Side-chain swaps in a minibinder against a Ruminococcus SlyA domain protein

The target is a transcriptional regulator SlyA domain protein from Ruminococcus.

Target sequence: MRHLGLEVHRLEKLMARQRGYSAAHQDADRQTGMHGYLLRYLYENQERDVFQRDIEKAFSISRSSVTVTLQLMEKNGLIRRESVAQDARLKRIVLTQKARDLHRQIEADILAFESNLARGISEEEQEVFLRVAKKMQENLREDLAKQGISICKGGDCE

Starting binder sequence: SFKELAEQFKKLYYELIEESGGYENIPKMEIKLFLSIVANLGPDMDPNDEEEKKLMKEVLKLALNLVENYDKETGSDEFDEEAEELKRLIKMV

The two are predicted to dock like this:
């Protein structure tokens, strides 16, 4: 009997340990007051105005949590607030050059991690793994829906 | 200031517990944000200020309580490594 769930759990624990030792991930958490996901979100959305409410919705996190996090990011020189030209009352959140540089370092570390994780695994094997993982996710989402458990719990909203 | 941020963190902790109705109902992203806030408070603490050291220890203990009760109530080990690091930090302050 194969225990797929146990093996996935073992993999996640090892990956979490690896992330805990990554200098770029530790720097991002320390400097942002938040996991690097917020930094990535702001980086990927630089072409449009982003407001605090957008972040609350995107991550399904409380206003208070976002307020404290943004205060820390501003204090650490990662963001600034700018008035919107059409309405001076609205303050958009803009990444600084320091934050963009930090994001690129984090992205490089992630790519290095993925490359190391895939060592000795063929492209075909990777494709099969991804397909199987997707099916397992679908099965779990269906089971959670049948139990009336929100799929947004834990920050995953679908 | 350090003291202001630390007090805001403590307030956020109690608000999140009250609003969720239990540790198991707190989204993991909120817990991750708490841990990130804690990680950003340490460098701002004045190591020669006994009141700030006491406050930092209180913040660390709240973060530890959050992750330990989340794992206990959800029957998981999601944050076991973070809990060990927090215990180490509490002893160092």
């Amino acid at each position: 009997m194969r225990h797929l769930g146990l093996e996935v759990h073992r993999l996640e624990k090892l990956m979490a340990r690896q992330r805990g030792y990554s200098a770029a991930h530790q720097d991002a958490d320390r400097q942002t007051g938040m996991h690097g996901y917020l930094l990535r979100y702001l980086y990927e959305n630089q072409e449009r105005d982003v407001f605090q409410r957008d972040i609350e919705k995107a991550f399904s996190i409380s206003r208070s949590s976002v307020t404290v996090t943004l205060q820390l990011m501003e204090k650490n020189g990662l963001i600034r607030r700018e008035s919107v030209a059409q309405d001076a009352r609205l303050k958009r959140i803009v990444l600084t050059q320091k934050a963009r540089d930090l994001h690129r370092q984090i992205e490089a570390d992630i790519l290095a991690f993925e490359s190391n994780l895939a060592r000795g695994i063929s492209e075909e094997e990777q494709e099969v793994f991804l397909r199987v993982a997707k099916k397992m996710q679908e099965n779990l989402r269906e089971d959670l829906a049948k139990q009336g458990i929100s799929i947004c719990k834990g920050g995953d909203c679908e | 200031s350090f003291k202001e941020l630390a007090e805001q963190f403590k307030k956020l902790y109690y608000e999140l517990i009250e609003e969720s109705g239990g540790y198991e109902n707190i989204p993991k992203m909120e817990i991750k944000l708490f841990l990130s806030i804690v990680a950003n408070l340490g460098p701002d603490m004045d190591p020669n200020d006994e009141e700030e050291k006491k406050l930092m220890k209180e913040v660390l203990k709240l973060a530890l309580n959050l992750v330990e009760n989340y794992d206990k109530e959800t029957g998981s080990d999601e944050f076991d490594e973070e809990a060990e690091e927090l215990k180490r930090l509490i002893k160092m302050v």

All structures here are models, and the effects on binding are estimated from them without any experimental test.

What does Q8R/I37E, in helices 1 and 2, do to the starting binder? Predicted affinity is lower. In the starting design, Gln8 hydrogen-bonds to target Gln71, and Ile37 rests against target Val68 and Leu72. The variant cannot be placed reliably, but a charged glutamate would plausibly suit that hydrophobic patch poorly. Either swap could be responsible.

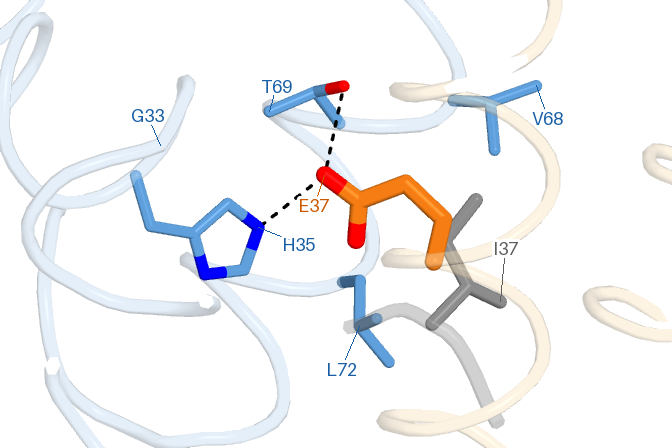
I37E near target Val68, Thr69 and Leu72, with the old side chain gray, the new one orange and target residues blue. In every panel, a dashed line is a polar contact in that particular model; the text follows the consensus of the predictions, so the two can differ.

How does L33T/N40S/L60I, in helices 2 and 3, compare with the start? It ranks higher and becomes the best design so far. Thr33 keeps leucine's contact with target Met34 but gives up Ser65 and Thr69. Ser40 stays against target Leu72 and hydrogen-bonds to His35, replacing asparagine's bonds to Arg30, Gln31 and Asn76. Position 60 makes no lasting target contact with either side chain. These changes, mostly losses, do not explain the gain.

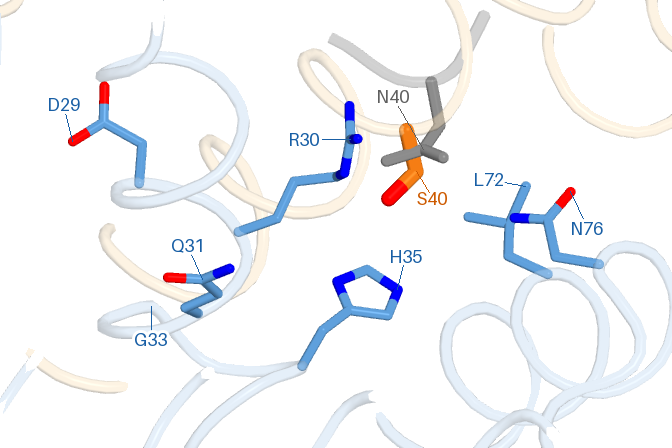
N40S among target Arg30, Gln31, His35, Leu72 and Asn76.

With those swaps carried forward, what follows from M29L/I37V in helix 2? The variant scores below the best design so far. Met29 had lain against target Tyr37 and Ile61, and Ile37 against Val68 and Leu72. No dependable arrangement emerges afterward. Both replacements are still hydrophobic, which suggests that reach or shape matters at one or both sites.

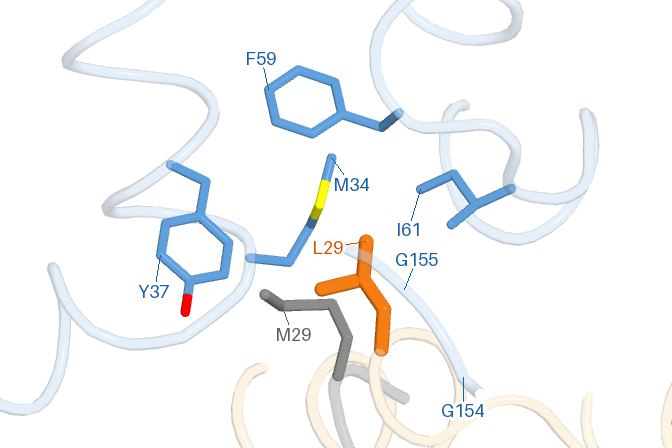
M29L beside target Met34, Tyr37, Phe59 and Ile61.

Does Q8H/D77W, in helix 1 and a loop, help or hurt? By the model, this variant is less likely to bind. It replaces Gln8, the partner of target Gln71, and Asp77, which hydrogen-bonds to target His9 and, through its backbone, to Lys13. Bulky tryptophan may fit this polar site badly, though the new contacts are uncertain and His8 could also contribute.

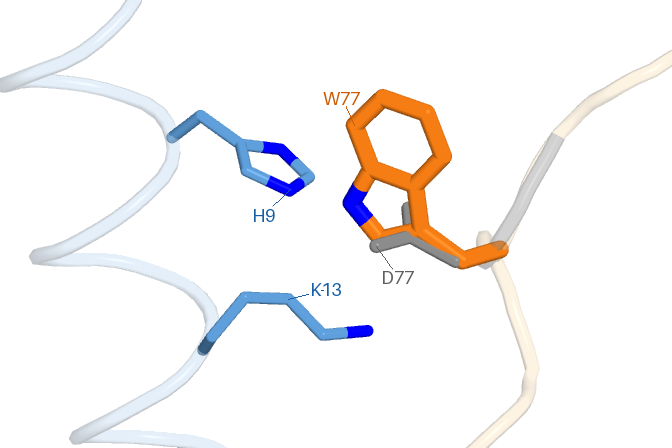
D77W near target His9 and Lys13, with the variant laid onto the earlier design's pose.

What if the loop swap is proline, paired with a helix 2 change in S36E/D77P? The design ranks lower. Glu36 retains serine's hydrogen bond to the backbone of target Met34 and adds another to that of His35. Pro77, however, loses target His9 and Lys13. The binder shifts, and its Asp80 and Glu81 lose their salt bridges to target Lys13 and Arg17, which probably outweighs the local gain.

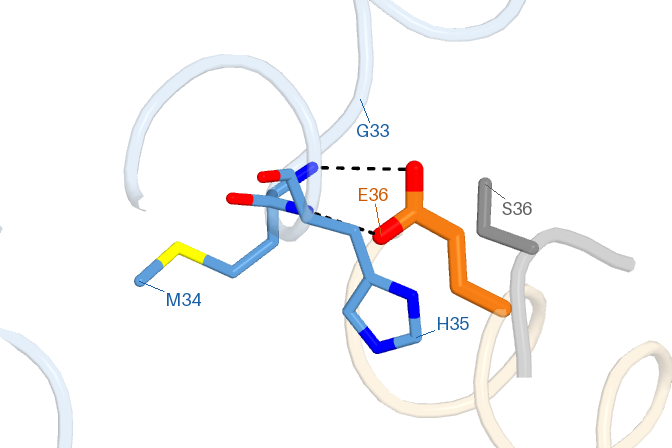
S36E next to target Gly33, Met34 and His35.

Where does S40N/D44L, both in helix 2, place the design? It scores above the best design so far, and both swaps are kept. The restored Asn40 leans on target His35, without serine's hydrogen bond or its contact with Leu72. Leu44 gives up aspartate's salt bridge to target Lys75 but still lies against it. Lysine's long hydrocarbon stem may suit leucine, although neither swap is tested alone.

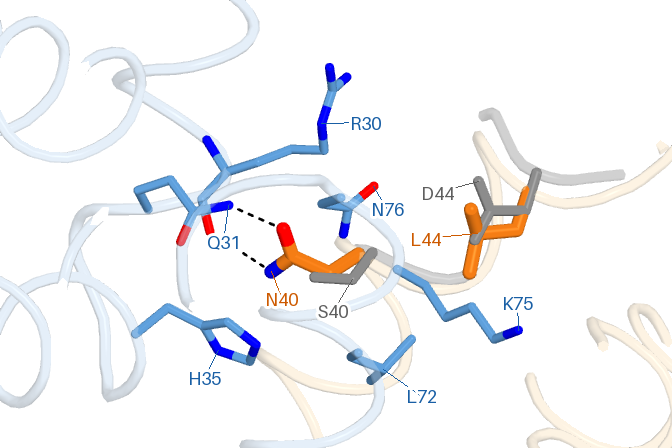
S40N/D44L with target His35, Leu72, Lys75 and Asn76.

How does S36N/D77Y/E81K fare, spanning helix 2, the loop and helix 4? Its predicted affinity is lower. Asn36 adds target Gly33 to the existing Met34 contact, but Tyr77 lets go of target His9 and Lys13, and Lys81 of Ala16 and Arg17. The binder moves, also breaking the salt bridge from its Asp80 to target Lys13. A positive charge replacing the partner of Arg17 is a likely contributor.

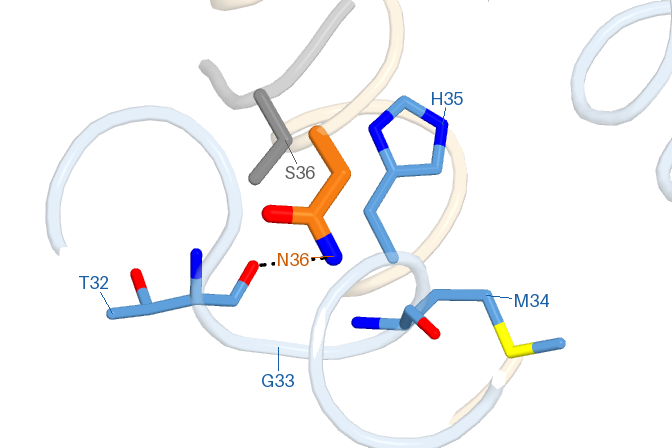
S36N alongside target Thr32, Gly33, Met34 and His35.

What is the effect of P27N/N40F, in a loop and helix 2? The pair ranks lower. Asn27 forms a hydrogen bond to the backbone of target Ser60, where proline had no stable contact, and Phe40 extends from target His35 to Leu72 and Leu78. The added contacts leave the result unexplained. Losing proline's rigidity or asparagine's polarity might carry a cost.

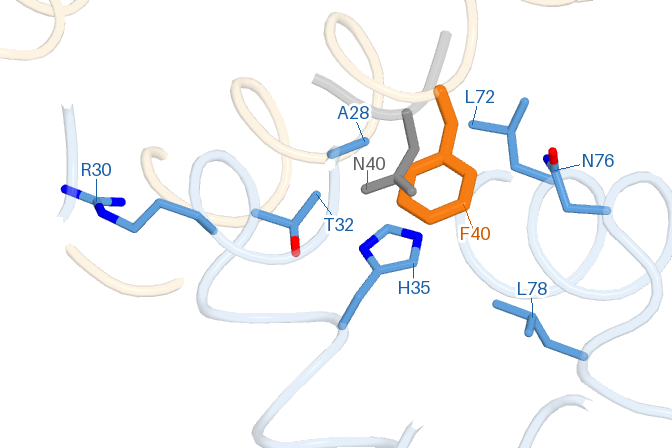
N40F amid target His35, Leu72, Asn76 and Leu78.

Which way does P43K/R88K, in helices 2 and 4, move the prediction? Binding becomes less likely in the model. Pro43 had no persistent partner, and Lys43 only grazes target Asn76. Lys88 keeps arginine's charge but loses its hydrogen bond to target Tyr21. That loss may matter more than the contacts binder Asn40 gains with target Leu72 and Asn76.

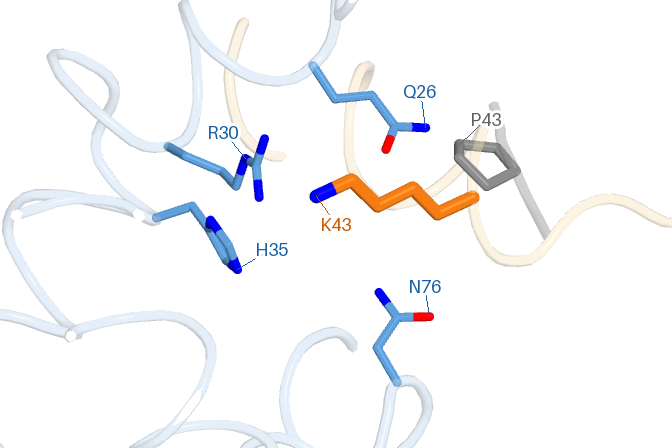
P43K near target Gln26, Arg30, His35 and Asn76.

What does the single helix 2 swap A39D do? It scores below the best design so far. Ala39 has no regular contact with the target, and Asp39 merely brushes target Arg30 without forming a salt bridge. Binder Glu15 gains a hydrogen bond to target Ser64, so the contacts offer little explanation. Aspartate's weaker tendency to form a helix is one possible cause.

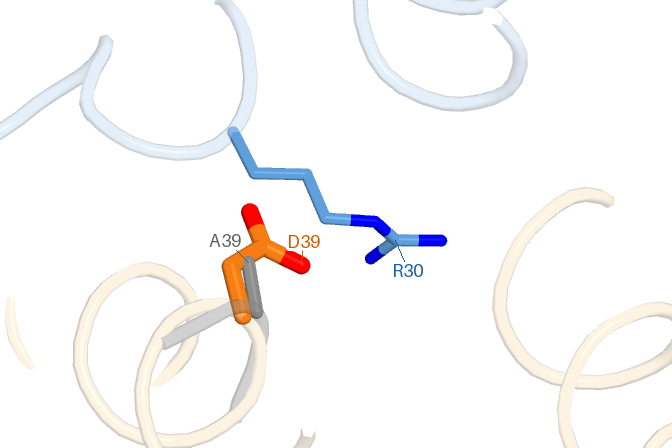
A39D and target Arg30.

And what of F9I, in helix 1? Predicted affinity is higher, and the swap is carried forward. Phe9 does not consistently meet the target, while Ile9 lightly touches target Val68. Nearby, binder Glu15 gains a hydrogen bond to target Ser64, and binder Leu5 leaves target Gln71. With so little direct contact, the smaller side chain may act by changing how helix 1 settles.

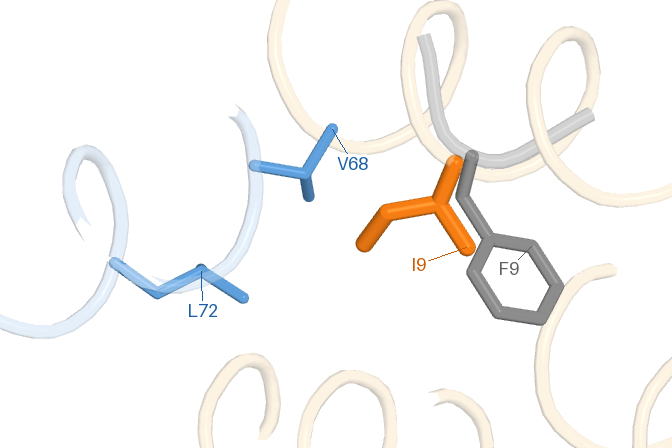
F9I beside target Val68 and Leu72.

How does the design respond to E15F/E85M, in helices 1 and 4? It ranks higher and takes over as the best design so far. Phe15 lies against target Ser64 where glutamate made a hydrogen bond. Glu85 only skimmed target Gly20, Ala23 and Ala24, whereas Met85 settles onto Gly20 and His25. Binder Arg88 also gains a hydrogen bond to the Gly20 backbone, and binder Leu89 meets His25. A flexible, nonpolar side chain may seat helix 4 better, but the two swaps cannot be judged separately.

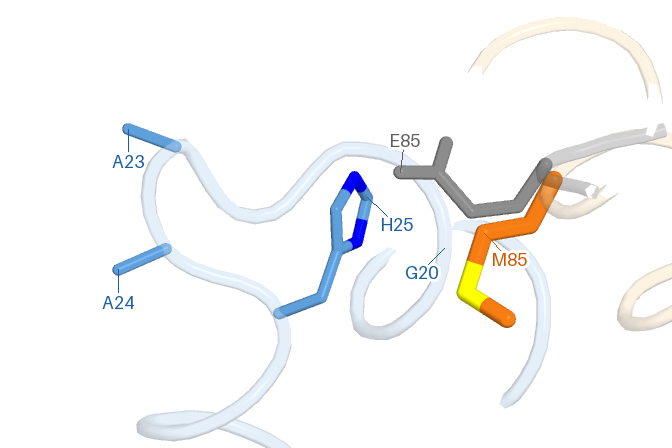
E85M with target Gly20, Ala23, Ala24 and His25.

On this new background, what comes of A39D? The model makes it less likely to bind. Ala39 now sits at the fringe of target His25, Gln26 and Asp29, while Asp39 just reaches Ala23. Binder Ser36 and Asn40 lose their hydrogen bonds to target Asp29, and Met85 parts from target His25. Repulsion from Asp29 could contribute here, while a cost to the helix would fit both trials of this swap.

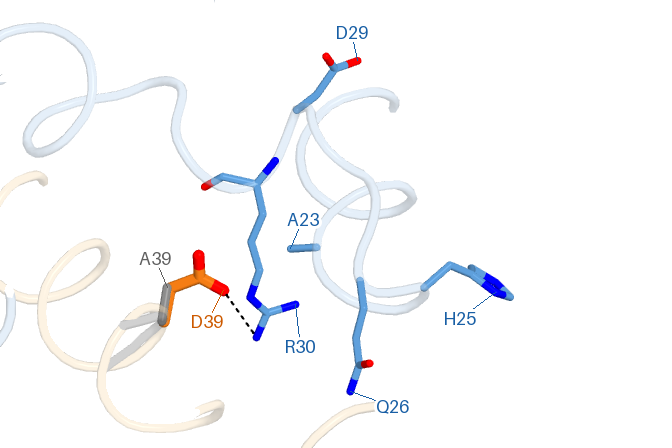
A39D near target Ala23, His25, Gln26 and Asp29.

What happens with R88E in helix 4? Predicted affinity is lower. Arg88 had rested on target Tyr21 and hydrogen-bonded to both it and the Gly20 backbone, and Glu88 keeps none of this. Binder Met85 and Leu89 also lose target His25, and binder Ser36 loses target Asp29. Since lysine also lost contact here, arginine's long reach and flat, hydrogen-donating tip seem to matter beyond positive charge alone.

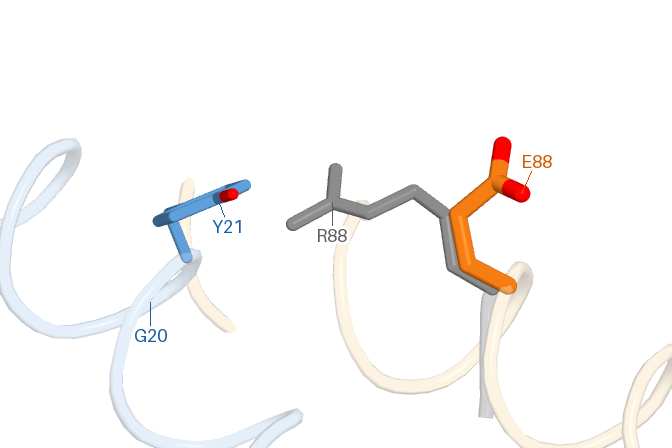
R88E beside target Gly20 and Tyr21.

How does E81G, in the same helix, compare? It scores far below the best design so far. Glu81 sits against target Ala16 and Arg17 and forms a salt bridge with the arginine, all of which glycine loses. Binder Ser36 and Asn40 also release target Asp29, and Met85 leaves target His25. Glycine probably both removes an anchor and loosens the helix.

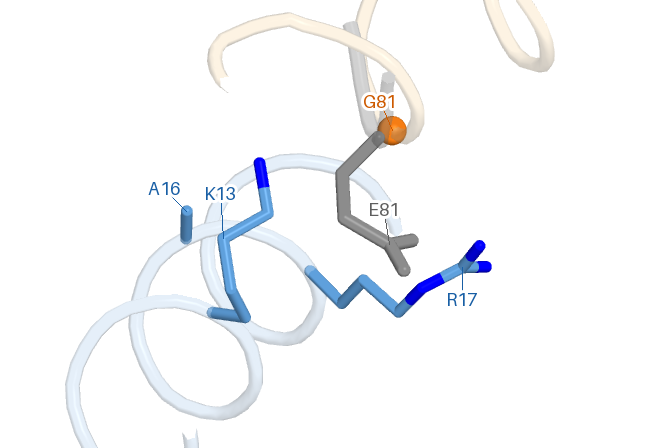
E81G with target Lys13, Ala16 and Arg17.

The best design overall is the one from the E15F/E85M trial, and it ranks far higher than the start. It carries F9I/E15F/L33T/D44L/L60I/E85M, with position 40 back at asparagine.

Final binder sequence: SFKELAEQIKKLYYFLIEESGGYENIPKMEIKTFLSIVANLGPLMDPNDEEEKKLMKEVIKLALNLVENYDKETGSDEFDEEAEMLKRLIKMV

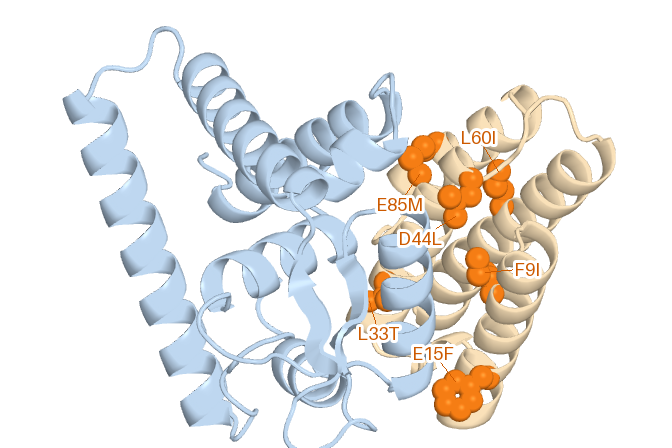
The whole final complex, with the target pale blue, the binder pale orange and side chains that differ from the start as orange spheres.

The predictions favor a binder with glutamate at 81 facing target Arg17 and arginine at 88 facing target Gly20 and Tyr21, both supported by single swaps. They also favor keeping binder Asp77 and Asp80 by target His9 and Lys13, and Gln8 by target Gln71, though that evidence comes from combined swaps. In the final model, binder Ser36 and Asn40 hydrogen-bond to target Asp29 and His35, while binder Glu30, never varied, bonds to target Ser62 and Ser65.

Around these polar contacts, the preferred designs are nonpolar: binder Met29 on target Ile61, Ile37 on Val68 and Leu72, Leu44 along Lys75, Phe15 on Ser64, and Met85 and Leu89 on His25. At binder position 9, isoleucine is favored over phenylalanine. The predictions argue against aspartate at 39, glutamate at 88 and especially glycine at 81, and more tentatively against a charged or shorter residue at 37 and an aromatic residue or proline at 77.